User: A loop leucine, flanked by a glycine and a valine, marks this site on a Roadblock/LC7 domain protein from Thermaceae. How does my antibody Fv meet it?

Target: MKHELDRILQTLCQALPEATGAVVASSEGLVVASYPEDLEPTRVAVMAALAHELGQRVASTLSQGNFHEATVCGEQGCVSLYSIDGGVLLAVQLPAGVNLGLVHLEARSSAYRIRQALRPSSPGF

Starting Fv: VH: QVQLVQSGAEVKKPGASVKVSCKASGYGSTSLMISWVRQAPGQGIEWMGWIILITGTTNYAQKVQGRVTMTTDRSTSTAYMDLRSLRSDDTAVYYCARKEFTVTLDDISLNYLAVWGQGTTVTVSS VL: DVVMTQSPLSLPVTLGQPASISCRSSQSLYDDFFGNQLNWFQQRPGQSPRRLIYKASKRASGVPDRFSGSGSGTDFTLKISRVEAEDVGFYYCMQSKKFPLTFGGGTKVEIK

Predicted structure:
Amino acid sequence: MKHELDRILQTLCQALPEATGAVVASSEGLVVASYPEDLEPTRVAVMAALAHELGQRVASTLSQGNFHEATVCGEQGCVSLYSIDGGVLLAVQLPAGVNLGLVHLEARSSAYRIRQALRPSSPGF
Amino acid sequence: QVQLVQSGAEVKKPGASVKVSCKASGYGSTSLMISWVRQAPGQGIEWMGWIILITGTTNYAQKVQGRVTMTTDRSTSTAYMDLRSLRSDDTAVYYCARKEFTVTLDDISLNYLAVWGQGTTVTVSS
Amino acid sequence: DVVMTQSPLSLPVTLGQPASISCRSSQSLYDDFFGNQLNWFQQRPGQSPRRLIYKASKRASGVPDRFSGSGSGTDFTLKISRVEAEDVGFYYCMQSKKFPLTFGGGTKVEIK
Repeated sequence: MKHELDRILQTLCQALPEATGAVVASSEGLVVASYPEDLEPTRVAVMAALAHELGQRVASTLSQGNFHEATVCGEQGCVSLYSIDGGVLLAVQLPAGVNLGLVHLEARSSAYRIRQALRPSSPGF
Repeated sequence: QVQLVQSGAEVKKPGASVKVSCKASGYGSTSLMISWVRQAPGQGIEWMGWIILITGTTNYAQKVQGRVTMTTDRSTSTAYMDLRSLRSDDTAVYYCARKEFTVTLDDISLNYLAVWGQGTTVTVSS
Repeated sequence: DVVMTQSPLSLPVTLGQPASISCRSSQSLYDDFFGNQLNWFQQRPGQSPRRLIYKASKRASGVPDRFSGSGSGTDFTLKISRVEAEDVGFYYCMQSKKFPLTFGGGTKVEIK
């Protein structure tokens, strides 16, 4: 499982060479997988969970349905978040000036692959 | 609020195995990290490892590496701890505990062992 | 592994008087993002542990304000301002900065 997620994140960062990191996190801030190895993934995971909680509240309060994605940008770059499943997120760290359209395309594809990798077998009933 | 309910007490002979269950219920129970700890009679608390329910990923304490297997059933939000080759010094109360994540503007914290199950007594005797 | 040392091991107290328990770690528990990763637990006789304090000084939900934590780095203290009969039991510190999670040896609080 972890190796499959690591491979998906590596492929994502290869498709987005400007990306400075990617993290799969739980909505509780748990790091599930990250790339590259020298990334500080715990802070990314915790901040992704915070942003998800806020985004979920915004979407719900404004009758927009379930949280799908959000992008938070500062002067030095952005972090884009994508819902994988109700309890799991993909976070992608990006420098300033990247093509967000391409980022969304590649990240949504990776989020789908991660969701498939995390799906359990049928329940034992 | 998430609650943890453990399986009942077990009496085992040396060399046997025991499997303790820990069912999580409440909001957010499918993305939990469950730790297992134990406390021998009159002794302190020893951490045994953790499991992530959604991935089944585990991390075991060195002391129990090789004898312990932690598993999950995501459909029932249940974690299991299987301890093999039991010895008399494995007699203890076994607890599961969950991490609590606090995310507010005033407090961002990852609180390990925030919520505890009721405990499962495992007695290993000849 | 991070070694946690508690003192005293036994703490007989008079009802209504303050109590103080010390906990020392072999490594700094300070994290520049998460703060001091030191926790205090109470275990009443026959019960599972419950969390009293996290981040060295923050009270968990439902914990009376007579319990307070202080300290940073490697030295931490749990205080009970006025001991009540229900406070009898064992108290443990635990570090949560590095795995494996490690506990102090415990302090038995009893009424003398």

Model: That leucine, target Leu30, lies against VH Met33 and Ile52, numbering sequentially along each chain. CDR-H3 and CDR-L1 cover the target helix bearing Arg43 and Val46. None of these binders has been made or assayed, so all structures and outcomes are predictions. Binder residues are marked VH or VL, and the rest are the target's.

User: VH Ser31, in CDR-H1, grazes Ser26, Glu28 and Gly87. Would S31N hurt the binder's grip?

Model: No, predicted binding holds steady. Asparagine only brushes Ser26, Leu30, Gly87 and Val88, apparently adding little. The parent sequence, our running best, stays unchanged.

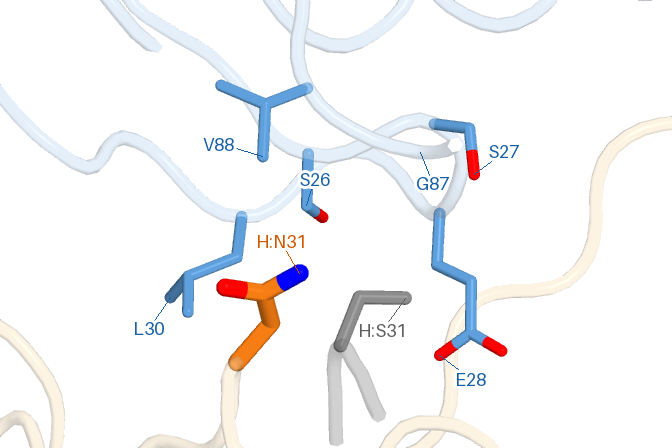
VH S31N near Ser26, Leu30 and Gly87, with the old side chain gray, the new one orange and target residues blue. Only one of the repeated predictions is pictured each time, with dashes for its possible hydrogen bonds; a bond that most other predictions lack is treated as absent in the text.

User: VH Phe101, in CDR-H3, rests against Glu28, Val46 and Ala49. Say what VH F101L plus S31N does to the interaction.

Model: It loosens the predicted interaction. No reliable pose emerges to explain why. Since S31N alone is neutral, F101L probably accounts for the loss in this background.

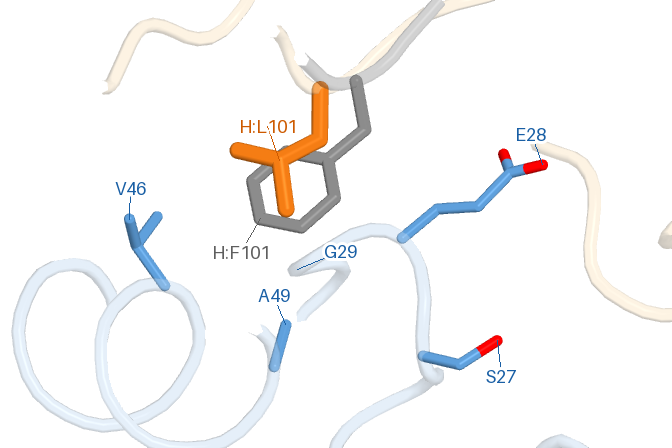
VH F101L beside Glu28, Val46 and Ala49.

User: VH Lys99, in CDR-H3, skims Glu28, Gly29 and Leu30. Would swapping the parent sequence for the K99R variant improve our hit?

Model: Yes, a predicted improvement, and it is carried forward. Arginine hydrogen-bonds to the backbone of Glu28 and Gly29 and lies against Leu30. Its broad guanidinium group likely bridges the loop's carbonyls better than lysine's amine.

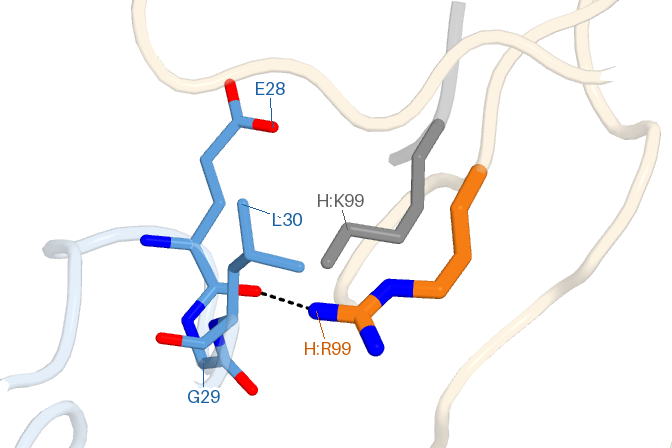
VH K99R beside Glu28, Gly29 and Leu30.

User: VH Thr55, in CDR-H2, contacts Met1, and VL Phe34, in CDR-L1, covers Thr42 and Val46. With VH T55E and VL F34A, would the complex be more or less stable?

Model: Far less stable, by prediction, with no dependable pose. Losing aromatic cover or placing a charge near nonpolar residues could each contribute.

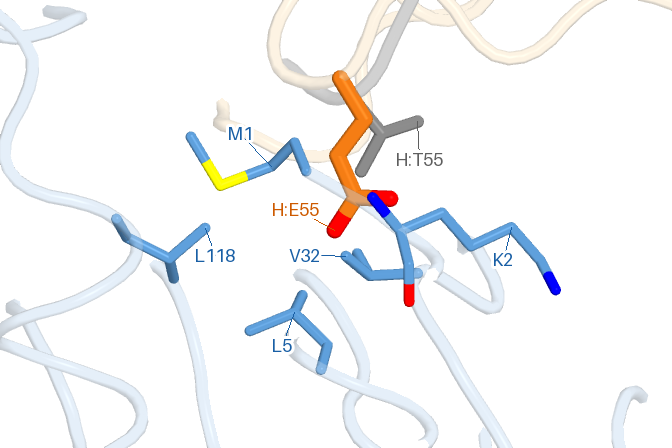
VH T55E, overlaid on the earlier pose, near Met1, Val32 and Leu118.

User: VH Tyr27, in CDR-H1, has no lasting target contact. Is a variant with VH Y27F and VL F34G a better binder than the parent sequence?

Model: No, it is predicted to be poorer. Neither new residue holds a contact, and VH Phe101 loses touch with Gly29. Removing the ring from Thr42 and Val46 is the likelier cause.

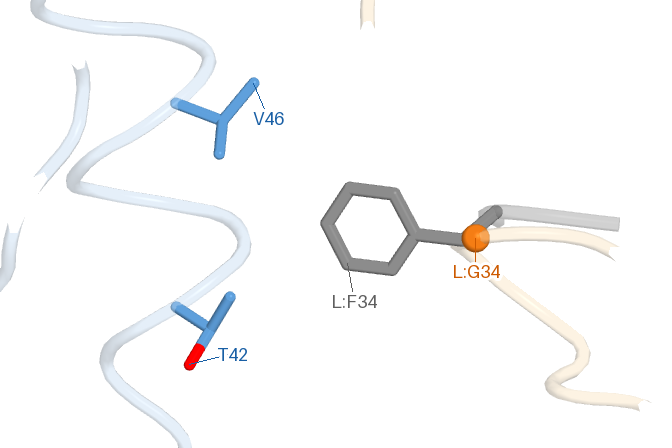
VL F34G beside Thr42 and Val46.

User: VH Arg98 forms a salt bridge with Glu28, as VL Asp32 does with Arg43. Would VH R98N and VL D32F, plus VH T55Y beside Met1, hurt the grip?

Model: Yes, modelled binding weakens greatly, and the pose is uncertain. The replacements cannot form those salt bridges, and tyrosine may crowd its neighbours, but these effects cannot be separated.

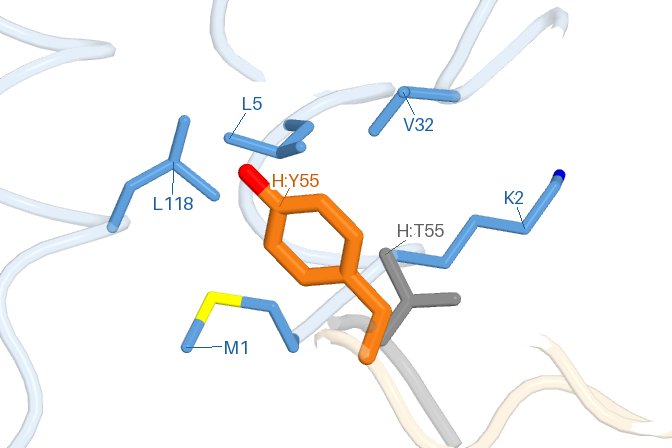
VH T55Y, overlaid on the earlier pose, near Met1, Leu5 and Val32.

User: VH Ile52 sits on Leu30, and VL Phe34 on Thr42 and Val46. Say what VH I52V with VL F34Y does.

Model: It loosens the computed interaction. Valine hardly reaches Leu30, and tyrosine only grazes Val46. VH Ile54 also loses Leu118, VH Leu110 loses Val46, and VH Arg99 loses its bond to Gly29. The shorter side chain, the added hydroxyl or both may unsettle the fit.

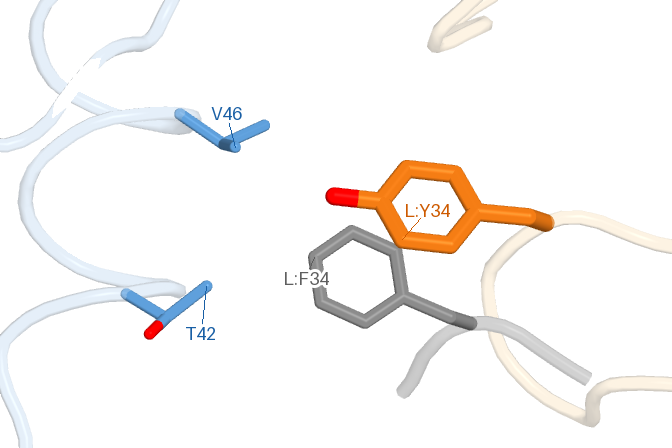
VL F34Y beside Thr42 and Val46.

User: VH Phe101 currently touches Glu28, Gly29, Val46 and Ala49. Would VH F101W, with I52R at Leu30 and the noncontacting Y27E, improve our hit?

Model: No, a large predicted setback, without a trustworthy pose. A charge against Leu30 or an oversized ring could be responsible, though neither is isolated.

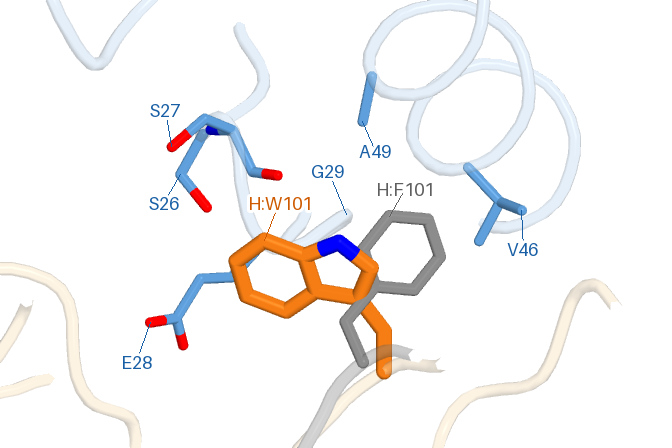
VH F101W, overlaid on the earlier pose, near Glu28, Val46 and Ala49.

User: If VH F101K replaced that same ring, and VH T55I changed the Met1 contact, would the complex be more or less stable?

Model: Less stable, as modelled. Isoleucine reaches Val32 and Leu118, but lysine keeps only Glu28. VH Arg99 loses its Gly29 bond, and VH Leu110 leaves Val46. Lysine's charge plausibly suits the nonpolar helix face poorly.

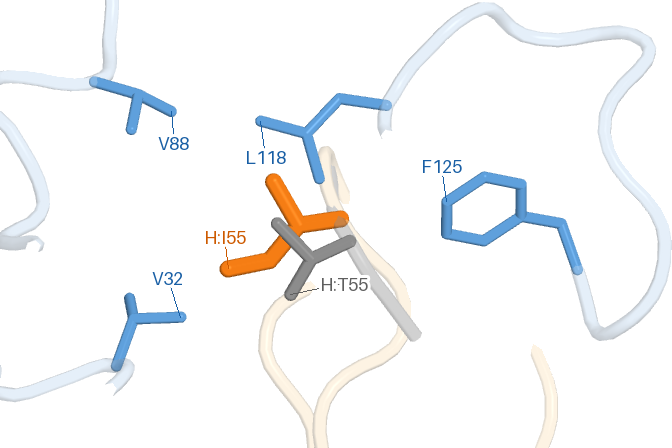
VH T55I near Val32, Val88 and Leu118, with the old binder overlaid on the new pose.

User: VH Ser31 now brushes Ser26, Leu30 and Gly87. Does VH S31T, with F101G removing the ring between loop and helix, make a better binder?

Model: Yes, it is predicted to bind better, and both substitutions stay. Threonine settles against Ser26, and the glycine backbone hydrogen-bonds to Glu28. VH Val103 gains Glu28 and Ala49, and VH Leu105 gains Leu50, although VH Leu110 loses Val46. CDR-H3 seems to rearrange and compensate for the missing ring.

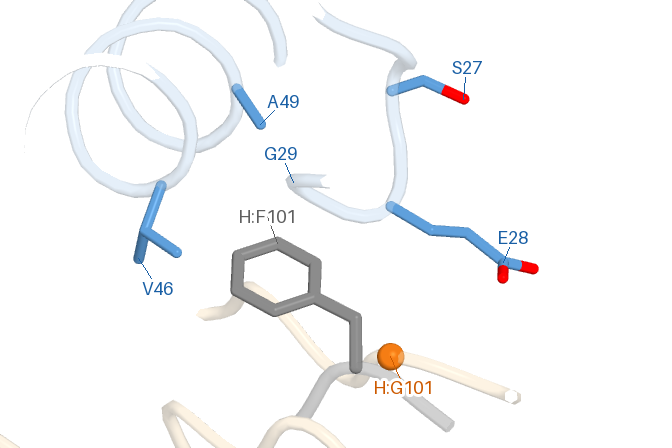
VH F101G beside Glu28, Val46 and Ala49.

User: VH Leu32 grazes Leu30, VH Gly101 bonds to Glu28, and VH Ile108 touches Val46. Would VH L32S, G101L and I108W hurt the grip?

Model: No, the expected grip improves, and all three join the parent sequence. Serine still grazes Leu30, leucine keeps the backbone bond while contacting Glu28 and Val46, and tryptophan spans Val46 and Met47. Fuller helix coverage may outweigh VH Thr57 losing Lys2 and VH Val103 losing Glu28 and Ala49. VH Leu101 also appears in an earlier, poorer variant, so its surroundings probably matter.

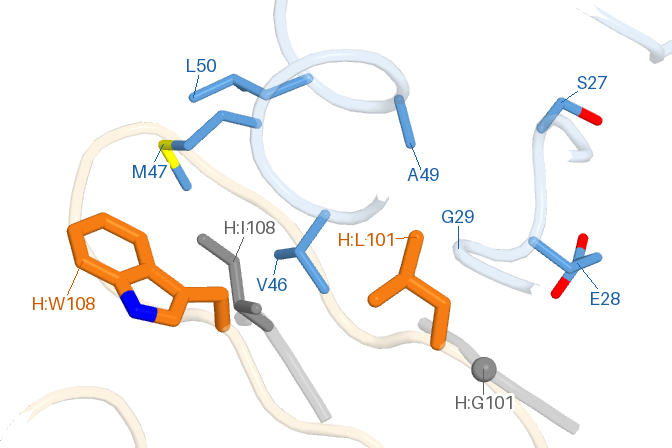
VH G101L and I108W beside Glu28, Val46 and Met47.

User: VH Thr31 rests on Ser26, and VH Trp108 on Val46 and Met47. Say what VH T31S with W108Y does.

Model: It loosens the predicted interaction. Serine only skims Ser26 and Leu30, while tyrosine retains tryptophan's partners. Both are smaller, so they may bury less surface.

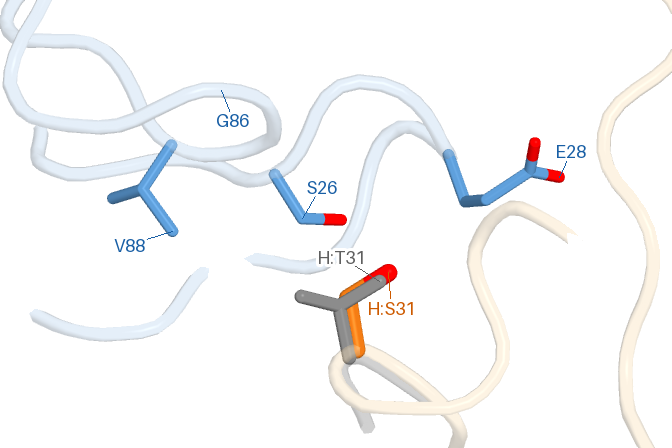
VH T31S beside Ser26, Glu28 and Val88.

User: VH Arg99 now holds Gly29's backbone and Leu30. Would VH R99G, with T55V at Met1 and W108L at Val46 and Met47, improve our hit?

Model: No, a large computed setback, with no credible pose. Losing arginine's hydrogen bonding and tryptophan's broad surface are plausible causes, but no single substitution can be blamed.

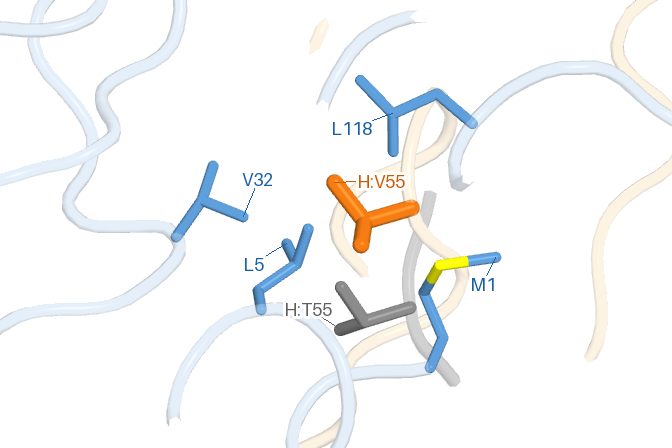
VH T55V beside Met1, Val32 and Leu118.

User: VH Thr31 contacts Ser26, and VH Ile52 contacts Leu30. With VH T31I and I52F, would the complex be more or less stable?

Model: Less stable, by prediction. Isoleucine touches Ser26 and Glu28, and phenylalanine still meets Leu30, so the contacts do not explain the loss.

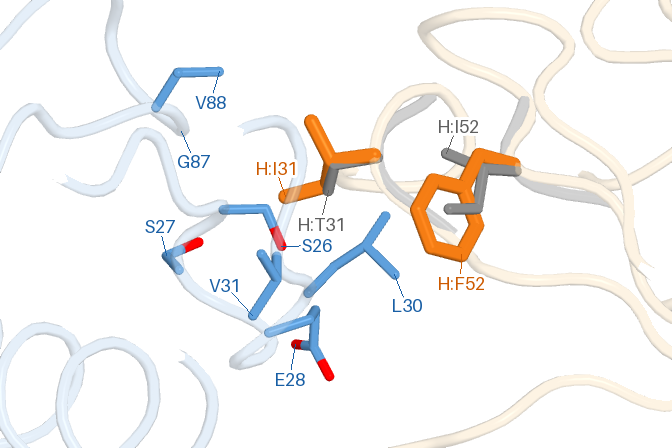
VH T31I and I52F beside Ser26, Glu28 and Leu30.

User: VH Ile54, in CDR-H2, lies against Val32 and Leu118, and VH Thr55 against Met1. Does VH I54L with T55V make a better binder?

Model: Yes, it is the better binder as modelled, and both are kept. Leucine holds Leu118, while valine covers Met1 and Val32. Exchanging threonine's hydroxyl for a methyl probably suits this nonpolar patch, though the gain belongs to the pair.

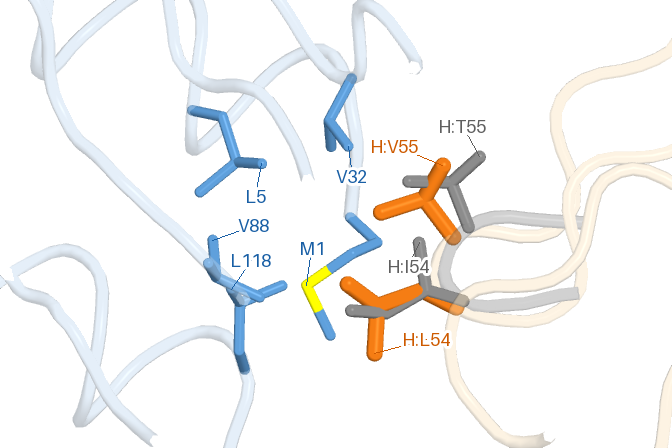
VH I54L and T55V beside Met1, Val32 and Leu118.

User: Which design is best overall?

Model: The one carrying VH S31T, L32S, I54L, T55V, K99R, F101L and I108W, with VL unchanged. It is predicted to bind far better than the start, with a confidently modelled interface.

Final Fv: VH: QVQLVQSGAEVKKPGASVKVSCKASGYGSTTSMISWVRQAPGQGIEWMGWIILLVGTTNYAQKVQGRVTMTTDRSTSTAYMDLRSLRSDDTAVYYCARRELTVTLDDWSLNYLAVWGQGTTVTVSS VL: DVVMTQSPLSLPVTLGQPASISCRSSQSLYDDFFGNQLNWFQQRPGQSPRRLIYKASKRASGVPDRFSGSGSGTDFTLKISRVEAEDVGFYYCMQSKKFPLTFGGGTKVEIK

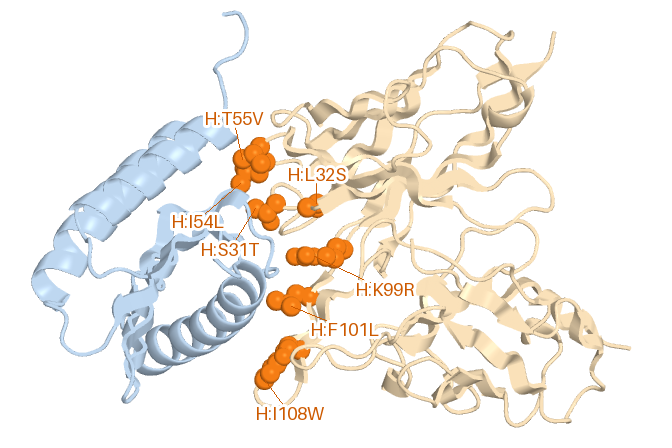
The final complex, with the target pale blue, the binder pale orange and side chains that differ from the start as orange spheres.

User: What does this target want from a binder?

Model: At the Ser26 to Leu30 loop, the predictions favor backbone hydrogen bonds with snug packing around them. VH Arg99 is the only gain shown by a lone substitution, and VH Thr31, Met33 and Ile52 pack nearby. VH position 101 accepts glycine or leucine in backgrounds where its backbone bonds to Glu28.

On the helix, they favor aromatics over Val46 and its neighbours (VH Trp108, VL Phe33 and VL Phe34), aliphatic VH Val103 and Leu105 on Leu50, and acidic VL Asp32 opposite Arg43. Around Met1, Val32 and Leu118, they favor aliphatic VH Leu54 and Val55, with framework VH Arg74 bonding to Leu118's backbone.

The cautions come from combined substitutions and are less certain: avoid charges at VH positions 52, 55 and 101, resizing VH Ile52, shrinking VH Arg99 or Trp108, replacing VL Phe34, and removing salt bridges.